# Designing a minibinder for an acyl carrier protein

The target is an acyl carrier protein from Novosphingobium sp. B1.

Target sequence: MTLPDYITRYLRNPLICPRQDRITDPLATWSDLGMHDGARDLARWEIAMLIEDETGCPMIADDVIEKWETLADVAEAAMWFEGVVV

Starting binder: MSLREEFVEALDEIAEKFKSTEEGIEEFVKFLAELGIDVDPDTYVVVFTFFNAFALAAKGAGSSMSPEQKKRNYKKVREKIVDYMDDVIEKQQ

All structures and binding changes here are computed predictions, not laboratory measurements.

## Along binder helices 3 and 4

Does predicted binding drop with V45I? No, it holds steady. Binder Val45, on helix 3, only grazes target Leu15, and the longer isoleucine does the same. The starting sequence remains the working design, which each step builds on and is compared with.

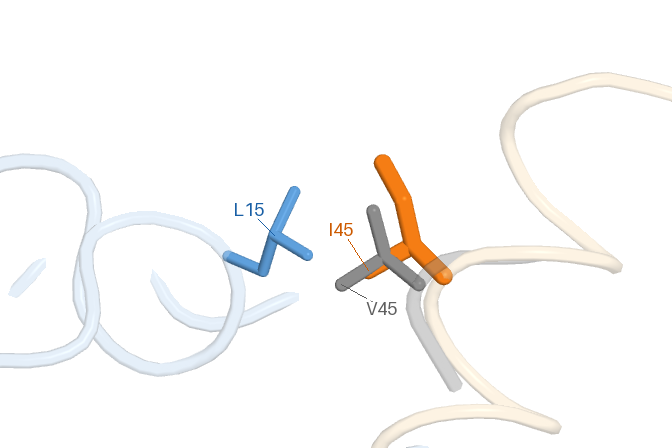
V45I beside target Leu15, with the old side chain gray, the new one orange and target residues blue. Only one of the repeated predictions is pictured each time, with dashes for its possible hydrogen bonds; the description keeps to bonds found in a majority of the models.

Does computed binding rise after A57L/N73Q/K76D? No, it falls steeply, and the complex cannot be placed reliably. In the working design, Ala57 lies near target Met49, Asn73 hydrogen-bonds to target Glu52, and Lys76 forms a salt bridge with target Asp62. An aspartate at 76 could repel that partner, though any of the mutations may contribute.

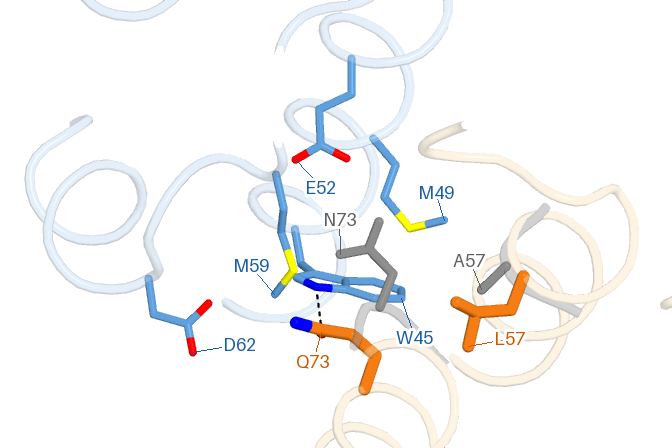
N73Q and A57L with target Trp45, Met49, Glu52, Met59 and Asp62.

Does V46S/A57G improve on the working design's predicted binding? No, it declines. Binder Val46 rests against target His36 and Gly38, whereas serine only brushes Gly38 and Ala39. Glycine at 57 stays marginal to target Met49 and may loosen helix 3, but the two effects cannot be separated.

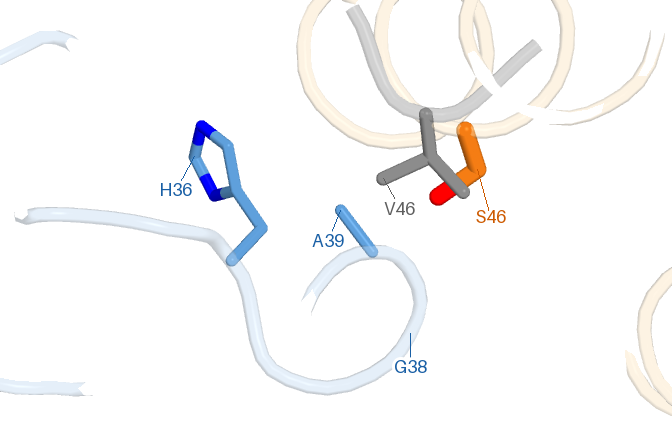
V46S with target His36, Gly38 and Ala39.

Is binding expected to drop with T49N/N52K? No, it stays level. Binder position 49 trades contact with target Leu42 for contact with Ile16 and Ala39, plus a hydrogen bond to the Leu15 backbone. Binder Lys52 also reaches target Ile16. The new contacts bring no clear gain, and the pair is set aside.

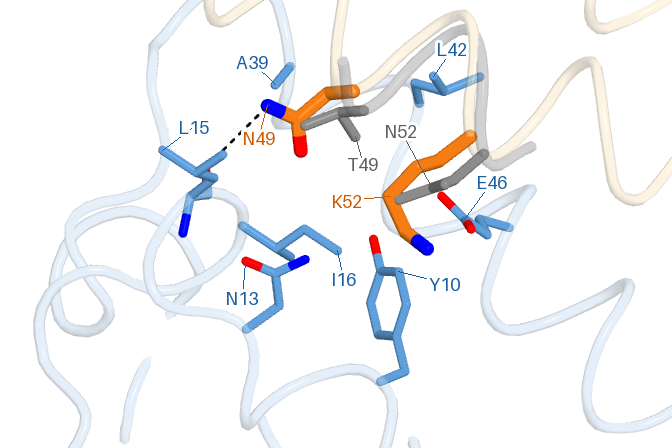
T49N and N52K with target Leu15, Ile16, Ala39, Leu42 and Glu46.

Does modelled binding rise after N52R/N73W? No, it falls. Binder Arg52 gains a salt bridge with target Glu46 and touches Tyr10 and Ile16. Binder Trp73 keeps the hydrogen bond to target Glu52 and spreads over Trp45, Ala48 and Met49. These richer contacts do not explain the decline.

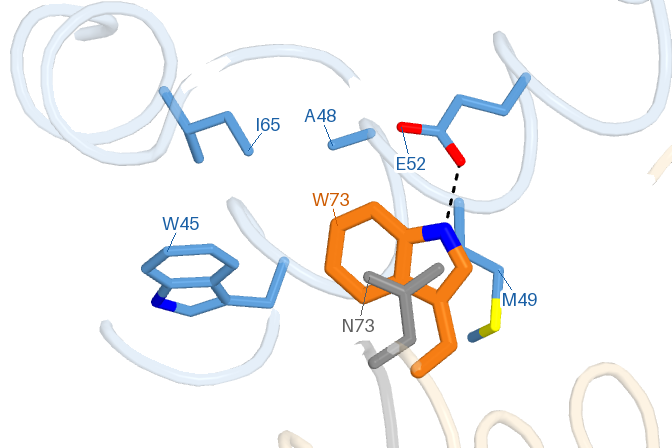
N73W with target Trp45, Ala48, Met49 and Glu52.

Is predicted binding improved by A57K/M65L/R72Q? No, it is far weaker, with no trustworthy arrangement of the chains. The binder's loop residue Met65 normally lies across target Met49, Glu52 and Asp53, while its Arg72 pairs with target Glu52 and Asp62. Losing that positive charge could be costly, as could a bulky lysine at 57.

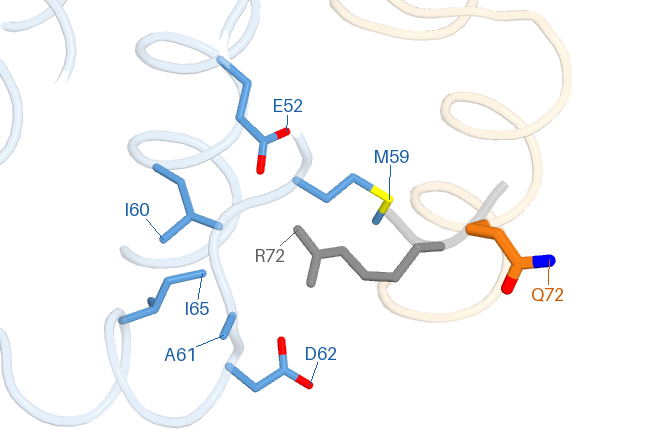
R72Q with target Glu52, Met59, Ile60 and Asp62.

## Around target Ile16 and Glu46

Does computed binding drop with T49S? No, it barely moves. Without threonine's methyl group, binder position 49 gives up its firm contact with target Leu42 and only skims nearby residues. The position seems tolerant of small polar side chains, and Thr49 stays.

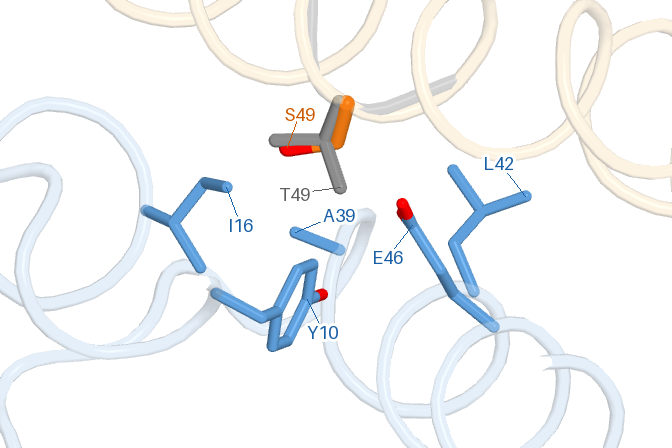
T49S with target Ile16, Ala39, Leu42 and Glu46.

Is binding predicted to rise after N52H? Yes, it rises. Binder Asn52 hardly reaches target Glu46, but histidine hydrogen-bonds to it and nestles against Tyr10 and Ile16. A ring with polar nitrogens plausibly suits this partly greasy, partly acidic patch. N52H joins the working design.

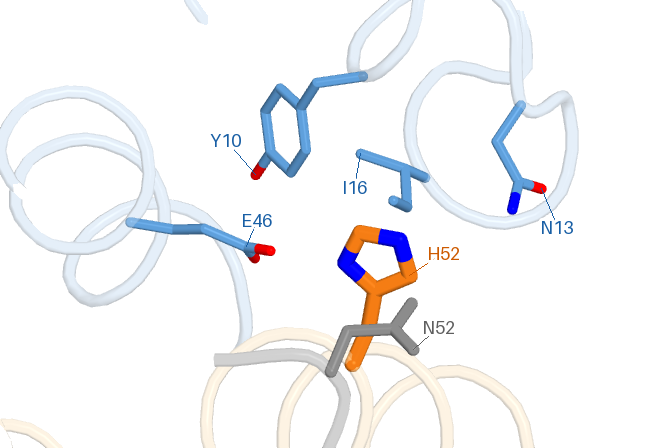
N52H with target Tyr10, Ile16 and Glu46.

## Around target Trp45 and Met49

Does L56Q/K80G improve modelled binding? No, it declines. Binder Gln56 still meets target Met49 and Leu50, though it is more polar than the leucine it replaces. On helix 4, removing Lys80 costs a salt bridge with target Asp41 and contact with Trp45. Either mutation could be responsible.

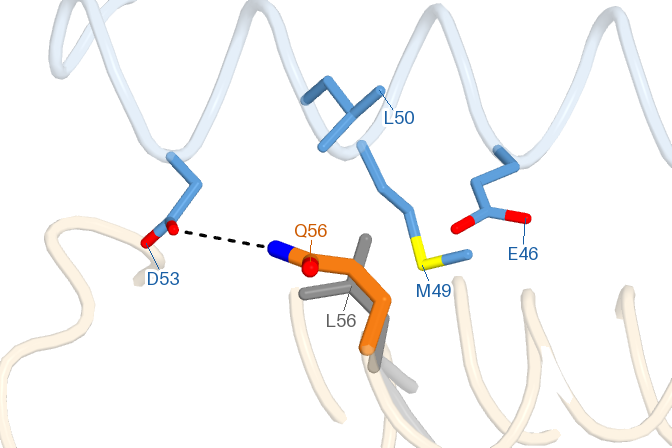
L56Q with target Met49, Leu50 and Asp53.

Does predicted binding drop with K76F? Yes, it drops. Binder Lys76 lays its carbon chain against target Trp45 and offers its charge to Asp62. Phenylalanine keeps Trp45 and adds Leu42 but cannot form the salt bridge, and binder Arg72 also loses its pairing with target Glu52. Charge appears to matter more here than extra hydrophobic surface.

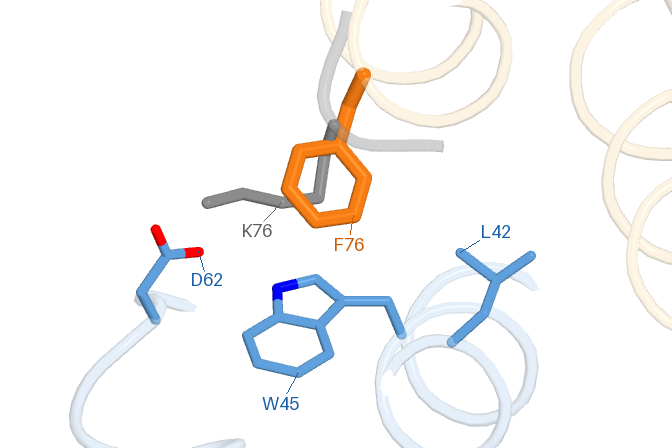
K76F with target Leu42, Trp45 and Asp62.

## Binder position 53 on helix 3

Does computed binding rise after A53H? No, it falls sharply. Binder Ala53 sits against target Leu42 and Glu46. Histidine gains a hydrogen bond to Glu46, but Leu42 slips away and binder His52 loses target Tyr10. The larger side chain probably disturbs the seating of the helix.

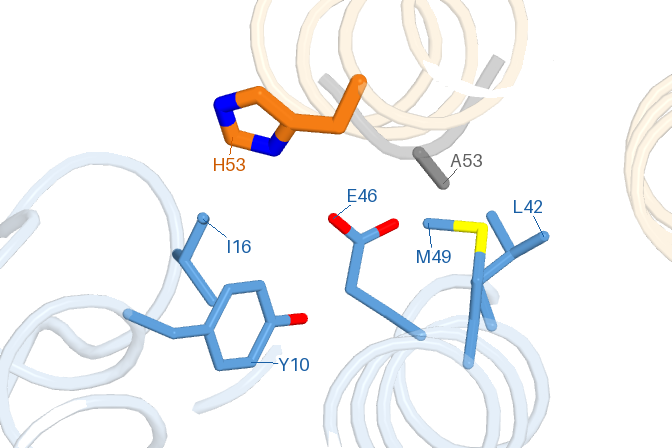
A53H with target Tyr10, Leu42 and Glu46.

Is binding expected to improve with A53F/Q69L? No, it declines greatly. Binder Phe53 touches target Glu46 and Met49, while neighbouring His52 loses both Tyr10 and Ile16 on the target, again suggesting crowding. Binder Leu69 also lacks glutamine's hydrogen bond to the target's Cys57 backbone, so the cost may be shared.

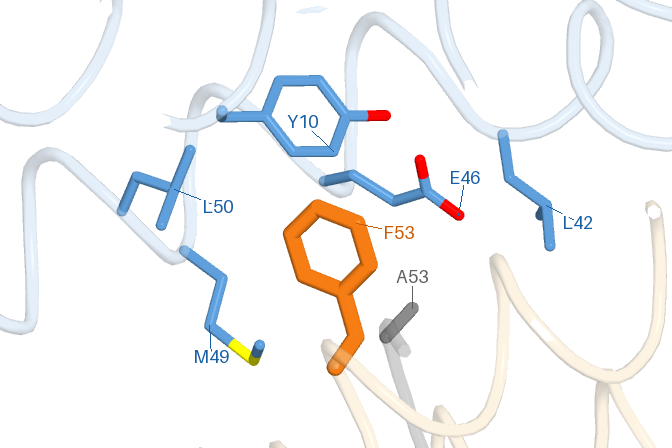
A53F with target Tyr10, Leu42, Glu46 and Met49.

Does modelled binding drop with F48L/A53K/E68I? Yes, drastically, and no dependable complex emerges. Beforehand, binder Phe48 covers target Asn13 and Leu15, and binder Glu68 only grazes target Met59. Lysine might seem a match for target Glu46, but the result fits a shortage of room at 53, without isolating that mutation.

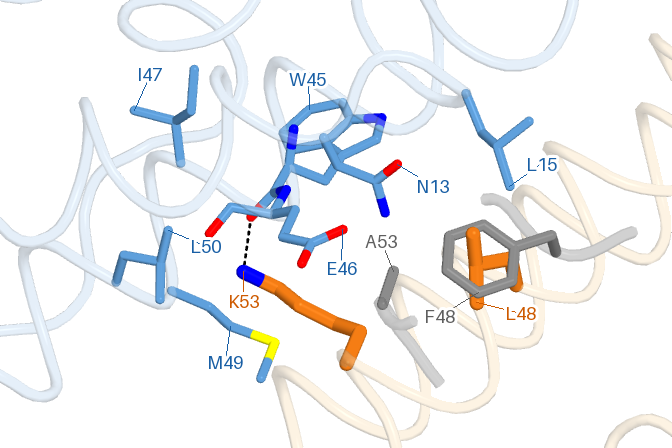
A53K and F48L with target Asn13, Leu15, Glu46 and Met49.

## Helix 4, the loop and the edges

Does predicted binding rise after R72Y? No, it falls. Binder Arg72 forms salt bridges with target Glu52 and Asp62 and hydrogen-bonds to the Ile60 backbone. Tyrosine keeps contact with target Met59 and offers a hydrogen bond to Asp62, but a neutral hydroxyl seems a poor substitute for arginine's broad, charged tip.

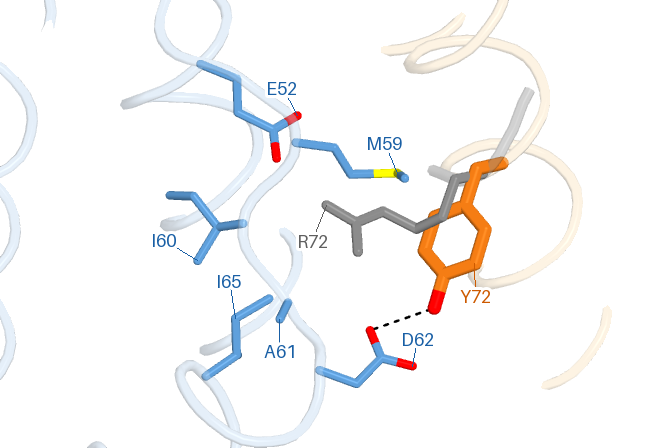
R72Y with target Glu52, Met59, Ile60 and Asp62.

Does F50M/D87S improve on the working design's computed binding? Yes, it improves. Binder Met50 leans on target Leu42 just as phenylalanine does, and position 87 makes no lasting contact either way. The contacts leave the gain unexplained, though shedding a negative charge may help against an acidic target. Both mutations are carried forward.

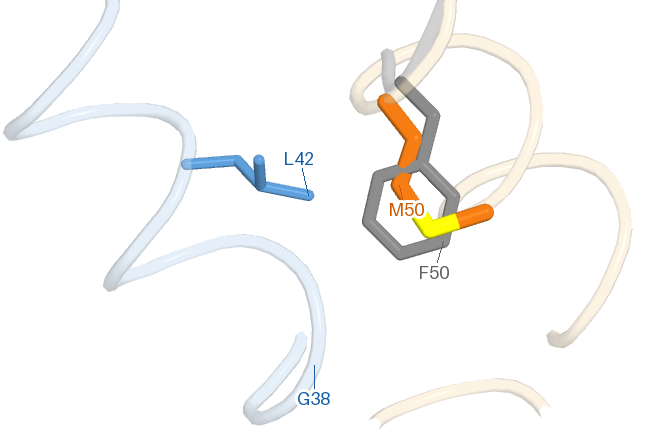
F50M with target Gly38 and Leu42.

Is binding predicted to drop with V46A/L56M/S64K? No, it climbs. Binder Ala46 lets go of target His36 and Gly38, while Met56 keeps target Met49 and Leu50 and extends to Asp53. In the binder's loop, Lys64 lies against target Asp53 and Gly56 and hydrogen-bonds to the Glu54 backbone, where serine engages only Asp53. Binder Ile81 and Tyr84 also settle against target Leu42. No single mutation can be credited, and all three enter the working design.

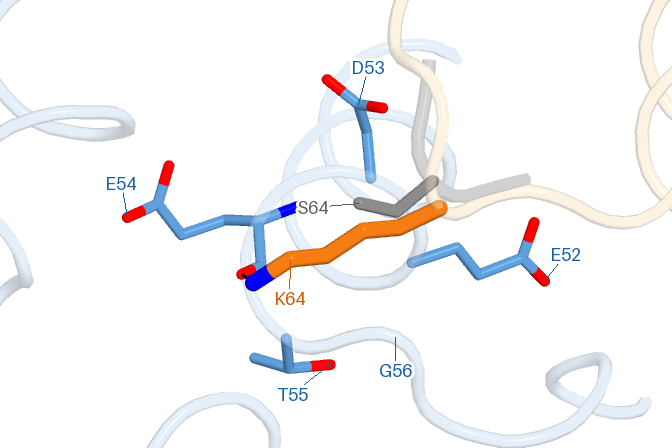
S64K with target Asp53, Glu54 and Gly56.

Does modelled binding rise after P41E/F48Y/S63G? No, it falls. Binder position 41 stays off the target, Tyr48 adds a hydrogen bond to target Asn13, and Gly63 makes a backbone hydrogen bond to target Asp53. However, binder Lys64 loses its hold on target Asp53 and Glu54, so a shifted loop may outweigh the additions.

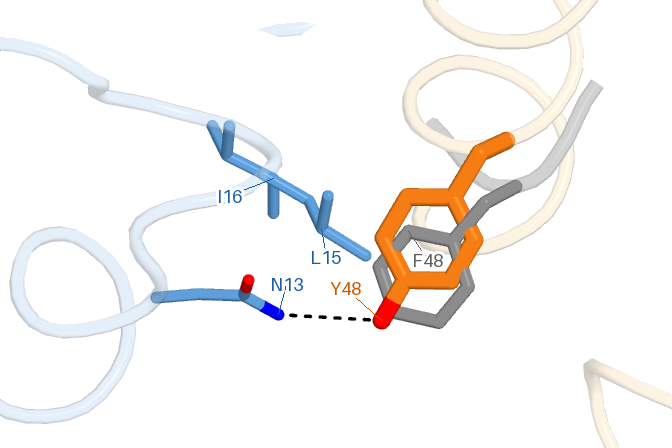
F48Y with target Asn13, Leu15 and Ile16.

Is predicted binding improved by R72K/K80I? No, it is much weaker. Binder Lys72 retains only target Met59, losing arginine's salt bridges and backbone hydrogen bond despite its equal charge. Binder Ile80 still touches target Asp41, Leu42 and Trp45 but forms no salt bridge. Binder Lys76 parts from target Asp62 too, suggesting that the charged network unravels.

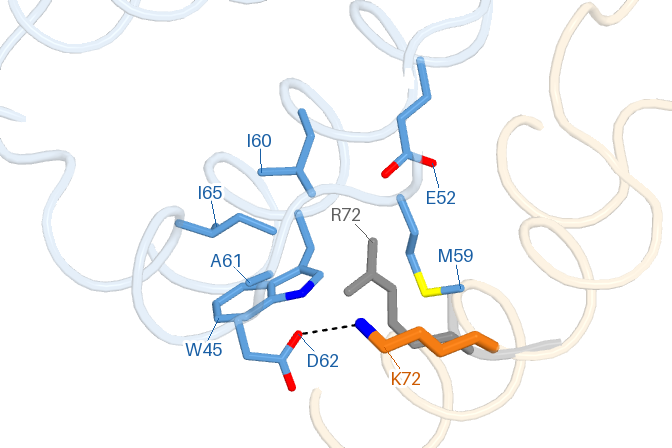
R72K with target Trp45, Glu52, Met59, Ile60 and Asp62.

Does computed binding drop with F48Y/S63G/K80I? Yes, it drops. Binder Tyr48 and Gly63 again add hydrogen bonds, Lys64 again slips from target Asp53, and Ile80 forfeits the salt bridge with target Asp41. The decline is milder than with R72K/K80I, hinting that R72K carries part of that larger loss.

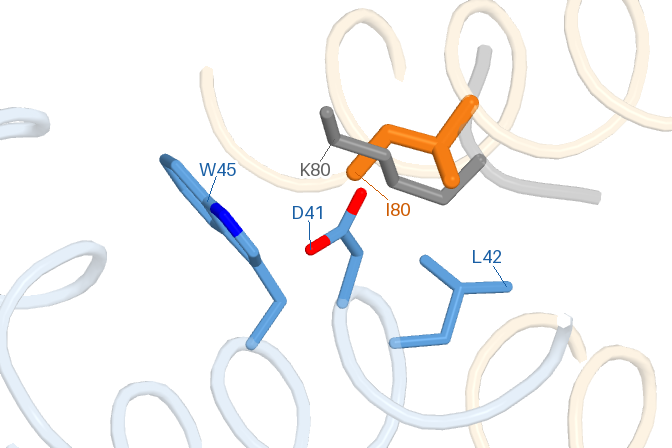
K80I with target Asp41, Leu42 and Trp45.

## The interface as a whole

The best design carries V46A/F50M/N52H/L56M/S64K/D87S. It is predicted to bind far better than the starting sequence, and its interface is modelled with confidence.

Final binder: MSLREEFVEALDEIAEKFKSTEEGIEEFVKFLAELGIDVDPDTYVAVFTMFHAFAMAAKGAGSKMSPEQKKRNYKKVREKIVDYMDSVIEKQQ

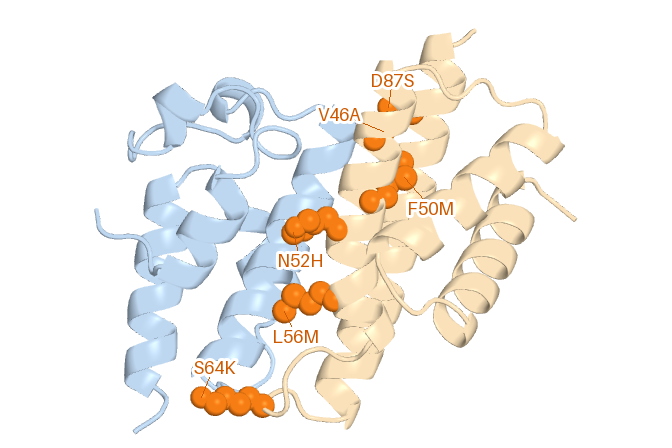
The final complex, with the target pale blue, the binder pale orange and side chains that differ from the start as orange spheres.

The predictions favor long, positively charged side chains along binder helix 4: Arg72 for target Glu52 and Asp62, Lys76 for Asp62, and Lys80 for Asp41, all with their stems against target Trp45. The evidence is most direct at 72 and 76, where single mutations lower predicted binding. Beside them, the polar binder residues Gln69 and Asn73 supply hydrogen bonds.

On helix 3, the predictions favor histidine at 52, for target Tyr10, Ile16 and Glu46, next to a small alanine at 53. Hydrophobic binder residues, including Met56, Met65 and Val77, cover target Met49, while binder Ile81 and Tyr84 cover target Leu42. Lysine at loop position 64 suits the target's edge near Asp53, although it is tested only alongside other mutations.

The modelled results argue against bulk at 53, against replacing helix 4's basic residues, and against combining F48Y with S63G. Conservative swaps at 45 and 49 change little, and an added hydrogen bond or salt bridge does not by itself ensure stronger predicted binding.